# Designing a minibinder for a bacterial NYN domain-containing protein

Target sequence: MGKFVYVDNSNVWIEGKYYSAVKKGMVANIFDAHENKICDMPWGYDFGKLLNISCEGDENSLKRAVLYGSKPTDNDSLWNAARRFGFEVYHPERNVKNKEKRVDTGFDKEVLKDLYKSVIGHDDNIILVAGDADHVPVAEAIVEEGMKFTLVFWDNASETLKNMASKFISLNNYIAEITR

Starting binder, 66 residues: MTFREYRAARRALDAAVYSLAATAKLSDEEEDLVYDVMAEVMKELFEQFVRDNPGFDFDAYYARLR

This is the structural model for those sequences.
Amino acid sequence: MGKFVYVDNSNVWIEGKYYSAVKKGMVANIFDAHENKICDMPWGYDFGKLLNISCEGDENSLKRAVLYGSKPTDNDSLWNAARRFGFEVYHPERNVKNKEKRVDTGFDKEVLKDLYKSVIGHDDNIILVAGDADHVPVAEAIVEEGMKFTLVFWDNASETLKNMASKFISLNNYIAEITR
Amino acid sequence: MTFREYRAARRALDAAVYSLAATAKLSDEEEDLVYDVMAEVMKELFEQFVRDNPGFDFDAYYARLR
Repeated sequence: MGKFVYVDNSNVWIEGKYYSAVKKGMVANIFDAHENKICDMPWGYDFGKLLNISCEGDENSLKRAVLYGSKPTDNDSLWNAARRFGFEVYHPERNVKNKEKRVDTGFDKEVLKDLYKSVIGHDDNIILVAGDADHVPVAEAIVEEGMKFTLVFWDNASETLKNMASKFISLNNYIAEITR
Repeated sequence: MTFREYRAARRALDAAVYSLAATAKLSDEEEDLVYDVMAEVMKELFEQFVRDNPGFDFDAYYARLR
């Protein structure tokens, strides 16, 4: 039985900045943090520690770790750090051919490829490190295949995703541990 | 769109992509495009369904599947 980890890095990284702001007392709660756009800009997580938490401490069963980054600019050192901890790093192409692509598909594409190409076995554990409701259609595909997934994210993850998952791991319980 | 229409569209999409992946010899680039398009279409269908049905209870639906 193996583990497949898929990280929506921009989603979990950016939300962590907001939760770090709350933890540091810069703002009273997560709702106020978002409403007032108060985040802890220097905050980031350690990729190795995030991976370990996502695997519930059992990285020996890890078969694949994927990290999807919405690369806005030159952040090669960040991607290289992720690769050093065992992540296959994917990000969108710089040259956007059309203006009609309204959604980011890179995270979902990687899950779907592994699911439909039978790379993920029925006994394997699918671990989605993501919280956006945009990923509900992919979660539907997993469940329709008769499989289950663990969701790893902050407490404000999509309630639909939380309810579809067989397990939810709150990163709020680990923010001090994973902070870089 | 209704929930029944949403599910029918998703089943049709998923089946077509699964069949294509099972039978066609695709280059890595072509395969990447197929799954990218699949992800885009499934998200667009979901967004439209949610806009049309802002109170839909997915938990009730998925509980019945299990």

Every structure and binding outcome here comes from computation rather than experiment.

## Round 1: Asp32Trp and Ala39Thr

Might this variant bind more poorly than the starting design, our reference?

Prediction: No, binding should be similar, so the reference stays. In the binder's second helix, Trp32 gives up salt bridges to target Lys109 and Lys113, but packs against Lys109 and removes a negative charge near Glu110. Thr39 extends its reach from target Thr105 to Asp108 and Lys109. Gains and losses may cancel.

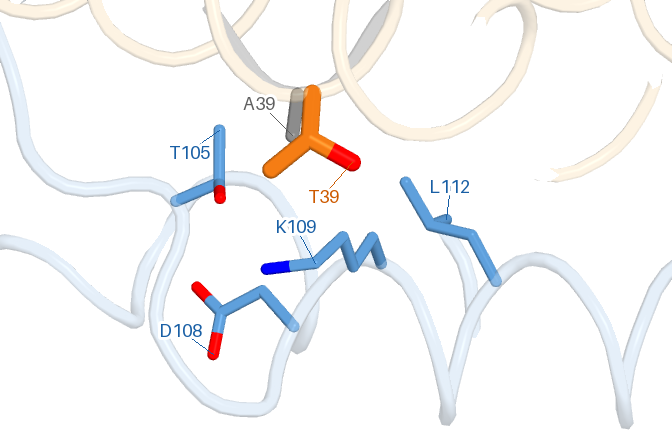
Ala39Thr, with the old side chain gray, the new one orange, and target Thr105, Asp108, Lys109 and Leu112 blue. Dashes in these pictures mark polar contacts in a single prediction; the text counts only contacts that most of the models share.

## Round 2: Phe46Arg

How does Phe46Arg, in helix 2, change affinity?

Prediction: Probably lowers it, so it is dropped. Arginine still lies against target Val136 and Pro137 and adds a salt bridge to Glu140. However, binder Tyr6 and Arg7 lose contacts with that glutamate, and Arg10 loses its hydrogen bond to the Pro137 backbone. The new charge may crowd an acid that already has partners.

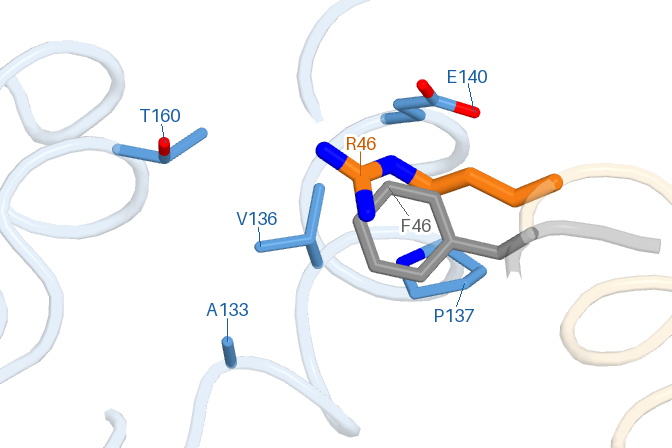
Phe46Arg beside target Val136, Pro137 and Glu140.

## Round 3: Phe58Tyr

How would you describe the impact of Phe58Tyr, in helix 3?

Prediction: Negligible, most likely; the reference stands. Phenylalanine rests on target Thr160. Tyrosine also reaches Val136 and hydrogen bonds to Glu140, yet the extra contacts bring no evident benefit.

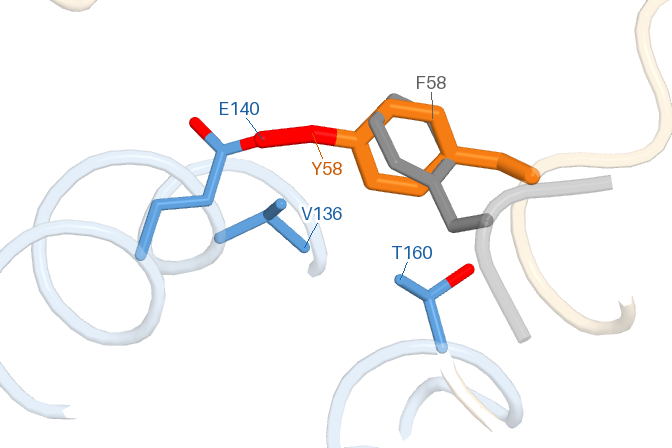
Phe58Tyr with target Val136, Glu140 and Thr160.

## Round 4: Tyr62Met

Would you expect Tyr62Met to weaken binding?

Prediction: No, it should be similar, and we keep tyrosine. Methionine loses the hydrogen bond from helix 3 to target Glu140, but preserves packing on Glu140 and Met164 and adds Val143. Filling this space may matter more than the hydroxyl.

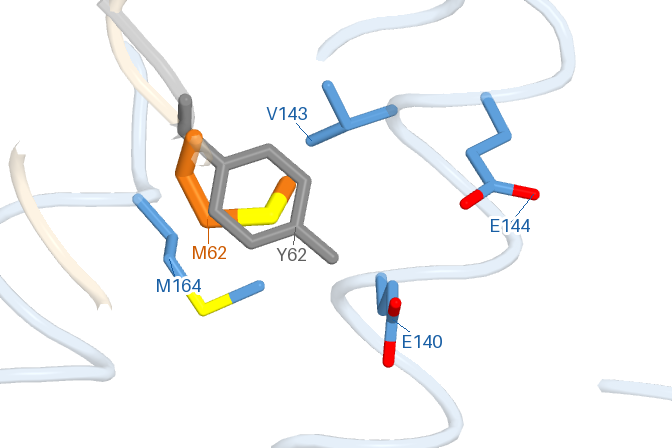
Tyr62Met among target Glu140, Val143 and Met164.

## Round 5: Glu31Gln

What does Glu31Gln, in helix 2, do to affinity?

Prediction: Probably leaves it unchanged, so glutamate stays. A salt bridge to target Lys117 becomes a hydrogen bond, suggesting that a neutral polar partner is enough.

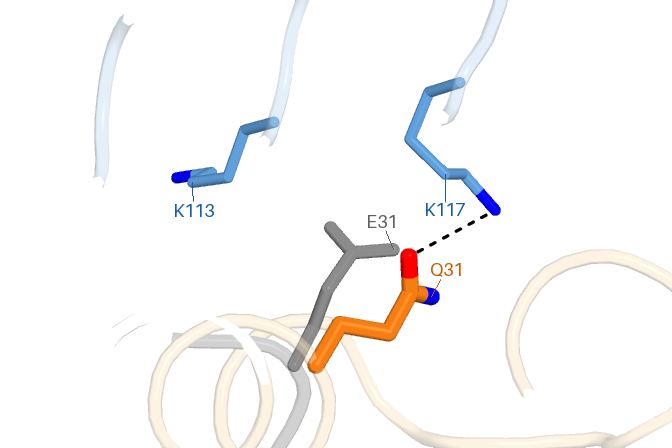
Glu31Gln near target Lys113 and Lys117.

## Round 6: Asp36Leu

What impact should Asp36Leu, also in helix 2, have?

Prediction: Very little, and it is not retained. Aspartate forms a salt bridge with target Lys101 and a hydrogen bond with Thr105. Leucine instead packs against Glu100, Thr105 and Lys109, apparently an even trade.

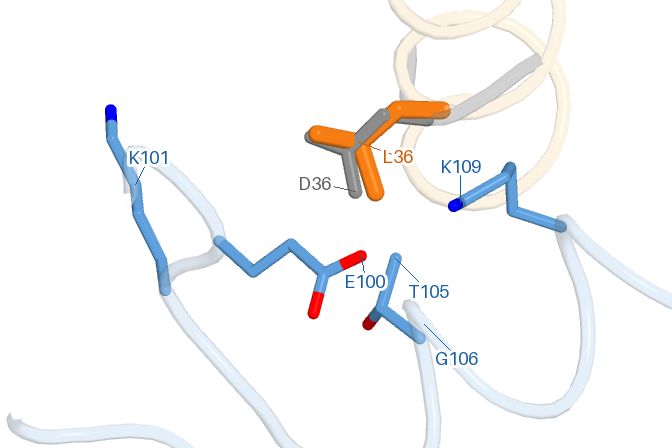
Asp36Leu with target Glu100, Lys101, Thr105 and Lys109.

## Round 7: Glu31Lys, Asp32Tyr, Asp59Trp and Tyr61Asn

Might these four replacements make a poorer binder?

Prediction: Yes, far poorer binding is expected, and all are discarded. The variant cannot be placed reliably on the target. Previously, binder Glu31 and Asp32 paired with target lysines, Asp59 hydrogen bonded to Asn163, and Tyr61 grazed Glu144. Lys31 might repel target Lys117, but no single replacement can be blamed.

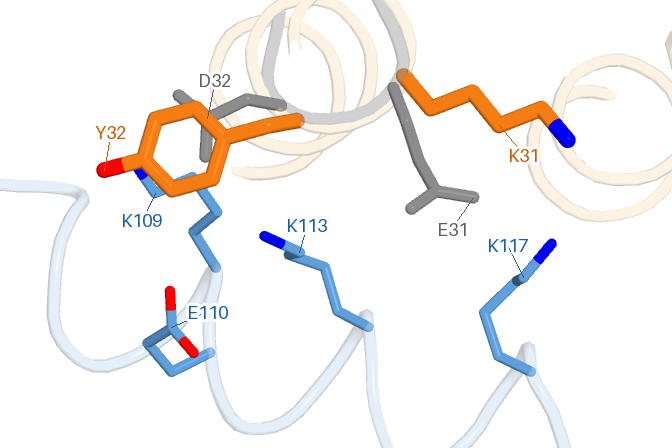
Asp32Tyr and Glu31Lys, laid onto the earlier pose, with target Lys109, Lys113 and Lys117.

## Round 8: Arg10Val, Asp32Glu, Phe46Met and Asp59Tyr

How does this combination change affinity?

Prediction: Probably lowers it sharply, so the reference holds. The variant's position on the target is too uncertain to read contacts. Valine in helix 1 cannot reproduce Arg10's salt bridge to target Glu140 or its hydrogen bond to the Pro137 backbone. That is one plausible cause, though the other three replacements also alter interface residues.

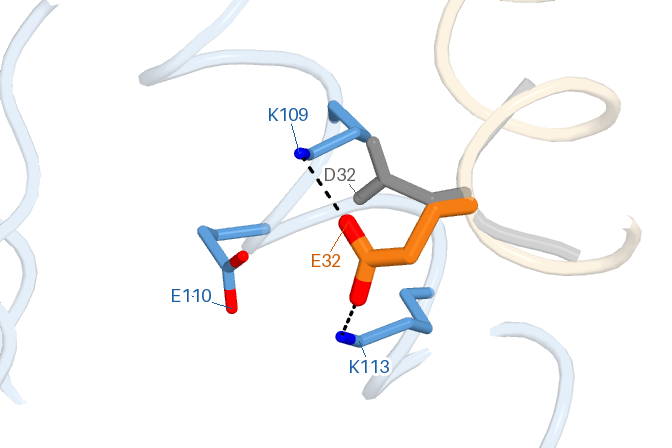
Asp32Glu with target Lys109, Glu110 and Lys113.

## Round 9: Arg66Trp

How would you rate the effect of Arg66Trp, at the binder's tail?

Prediction: Negligible, most likely; arginine remains. Where arginine only brushes target Met164, tryptophan packs against it, Lys148, Ala165 and Ser166, and hydrogen bonds to the Asn163 backbone. Perhaps contacts from a terminal loop are too loosely held to help.

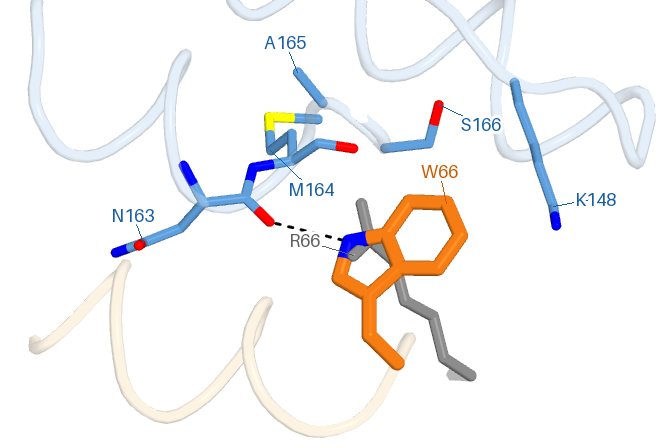
Arg66Trp, with the old binder laid onto the new pose, near target Lys148, Asn163 and Met164.

## Round 10: Met42Phe

Should we expect Met42Phe, in helix 2, to bind more poorly?

Prediction: Yes, so methionine stays. It spans target Leu112, Pro137 and Val138, whereas phenylalanine keeps only Leu112. Both are hydrophobic, so a flexible chain seems to fit this site better than a rigid ring.

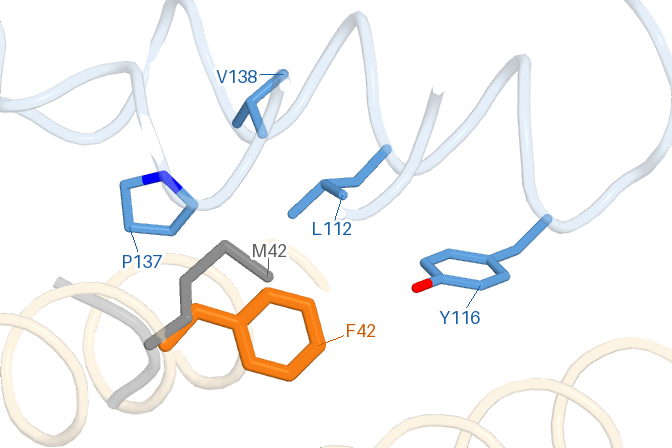
Met42Phe among target Leu112, Pro137 and Val138.

## Round 11: Glu31Met and Phe46Ile

What happens to affinity with this pair?

Prediction: It probably falls, and neither is kept. Met31 has no lasting target contact to replace the Lys117 salt bridge. Ile46 still meets target Val136 and Pro137, but nearby binder Lys43 loses its packing on Asp108 and Asp134. Either replacement could be responsible.

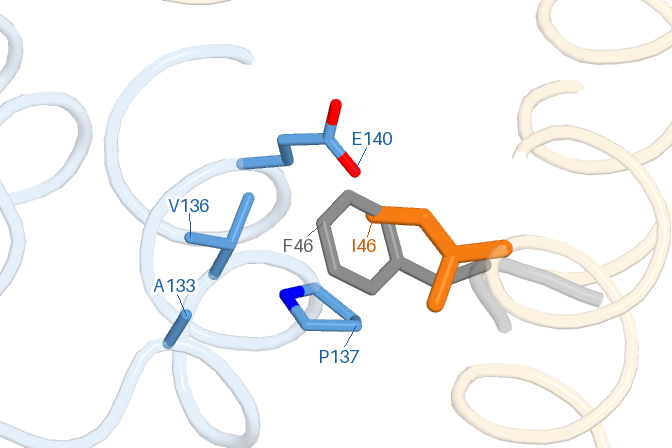
Phe46Ile beside target Val136 and Pro137.

## Round 12: Tyr18Ser

How would you describe the impact of Tyr18Ser, in helix 1?

Prediction: Negligible, most likely, so the reference is unchanged. Even the small serine touches target Tyr116, suggesting that the binder's ring adds little here.

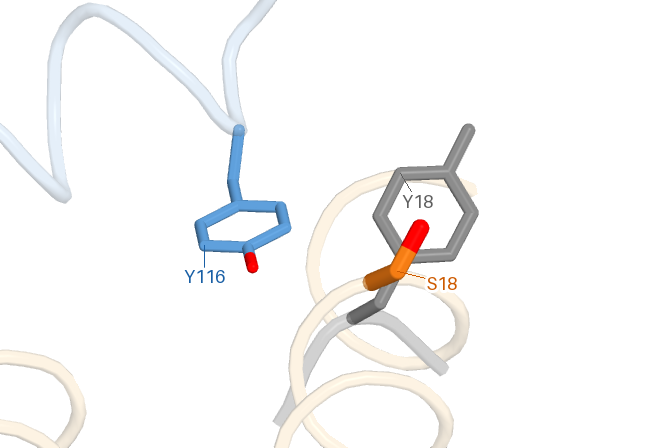
Tyr18Ser next to target Tyr116.

## Round 13: Phe58Ile

Might Phe58Ile weaken binding?

Prediction: No, it should bind better, and this variant becomes the reference. Phenylalanine packs on target Thr160, while isoleucine only skims it and Val136. The contacts do not explain the gain.

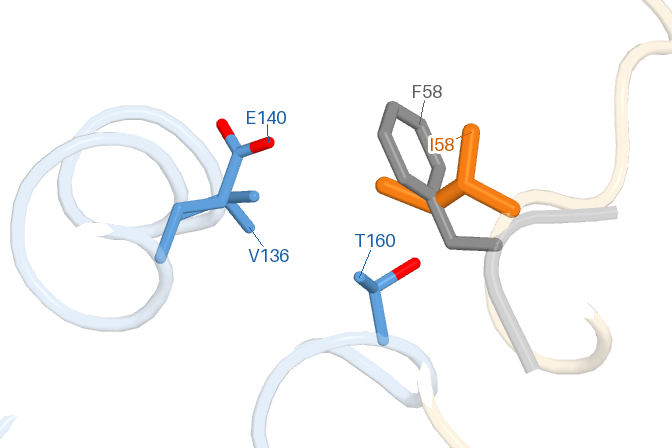
Phe58Ile with target Val136, Glu140 and Thr160.

## Round 14: Glu44Asn

How does Glu44Asn, in helix 2, affect the new reference's affinity?

Prediction: Probably leaves it unchanged, so it is set aside. The salt bridge to target Arg102 disappears and asparagine just grazes Val103. That charge pair appears dispensable.

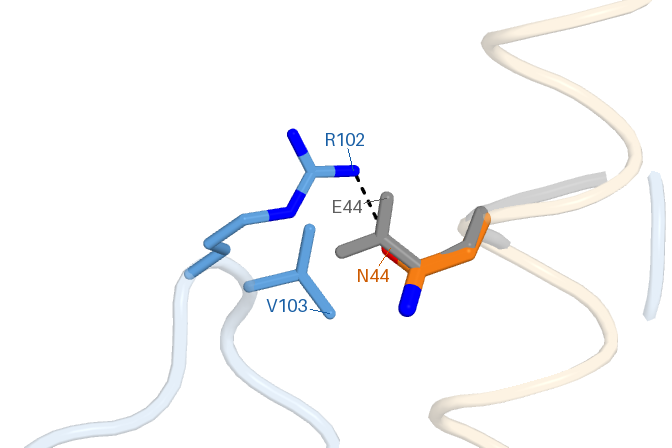
Glu44Asn near target Arg102 and Val103.

## Round 15: Phe46Tyr and Asp59Ala

What impact should these two replacements have?

Prediction: Positive, most likely, and both join the reference. Tyr46 keeps an aromatic ring against target Val136 and Pro137. Ala59 loses the hydrogen bond to Asn163 but still packs against it, while binder Ile58 gains contact with Glu140. Neither replacement is tested alone, so the credit cannot be divided.

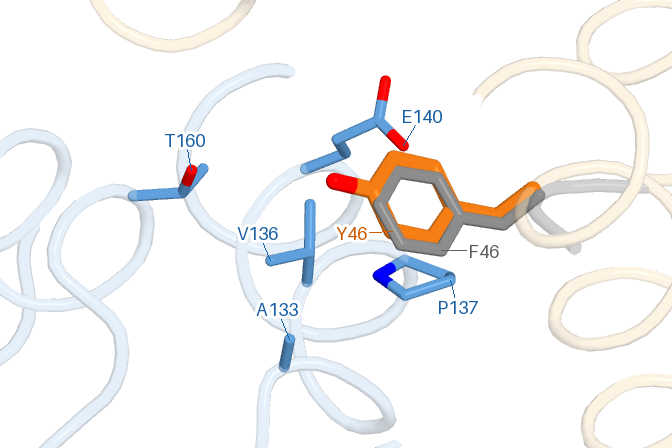
Phe46Tyr with target Val136, Pro137 and Glu140.

## Round 16: Tyr18Arg, Ala21Leu, Tyr35Phe and Glu47His

Might this variant bind more poorly than the reference?

Prediction: No, it should bind better, and all four are carried forward. In helix 1, Arg18 turns a hydrogen bond with target Glu145 into a salt bridge, and Leu21 brushes Tyr116, where alanine made no stable contact. In helix 2, Phe35 keeps its packing on target Leu112, Lys113 and Tyr116 and adds Lys117. His47 hydrogen bonds to target Asp134, where glutamate put two negative charges together. Better charge matching and packing may both contribute, though no replacement is isolated.

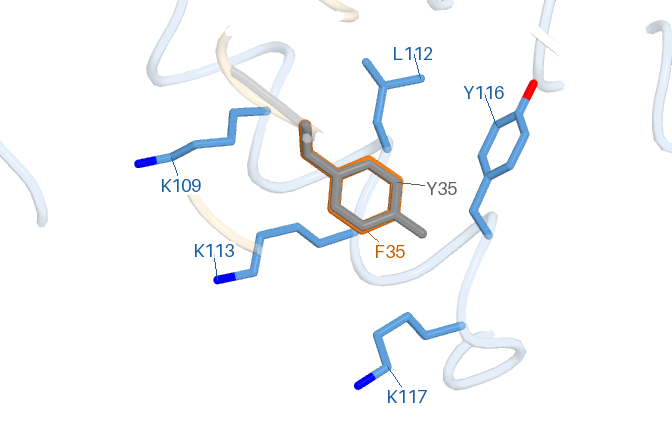
Tyr35Phe against target Leu112, Lys113, Tyr116 and Lys117.

## The final design

The best design combines rounds 13, 15 and 16: MTFREYRAARRALDAAVRSLLATAKLSDEEEDLVFDVMAEVMKELYHQFVRDNPGFDIAAYYARLR

It is predicted to bind far better than the starting design, with a confidently modelled interface.

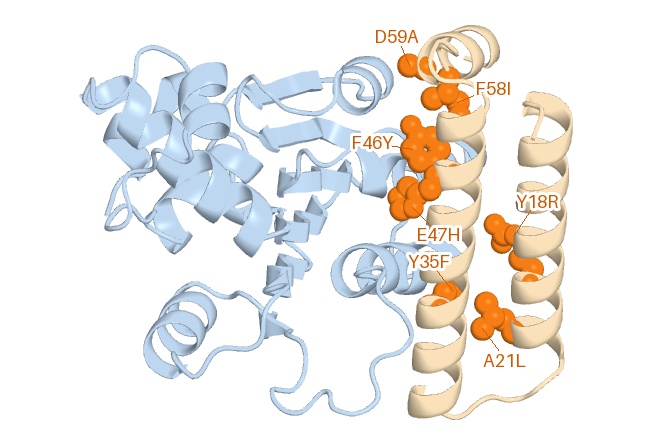
The final complex, with the target pale blue, the binder pale orange and the replaced side chains as orange spheres.

## What does this target want?

The predictions favor a hydrophobic center. Binder Phe35 and Met38 cover target Leu112 and Tyr116, flexible Met42 spans Leu112 and Pro137, and an aromatic ring at binder position 46 lies on Val136 and Pro137. In helix 3, they favor isoleucine at 58 and accept tyrosine or methionine at 62, against target Met164.

Around that center, the best model matches the target's charges. Binder Arg7, Arg10 and Arg18 meet the acidic stretch of Glu140, Glu144 and Glu145, with Tyr6 also bonding to Glu140. Binder Lys43 and His47 meet target Asp108 and Asp134, while Glu31 and Asp32 face the target's lysines. Some pairings, including those from binder positions 31, 36 and 44, can give way to suitable neutral residues at little predicted cost.

The predictions argue against phenylalanine at binder position 42 and arginine at 46 and, less conclusively, against removing Arg10 or putting lysine at 31. Extra contacts alone, as with Tyr58 or Trp66, bring no predicted gain.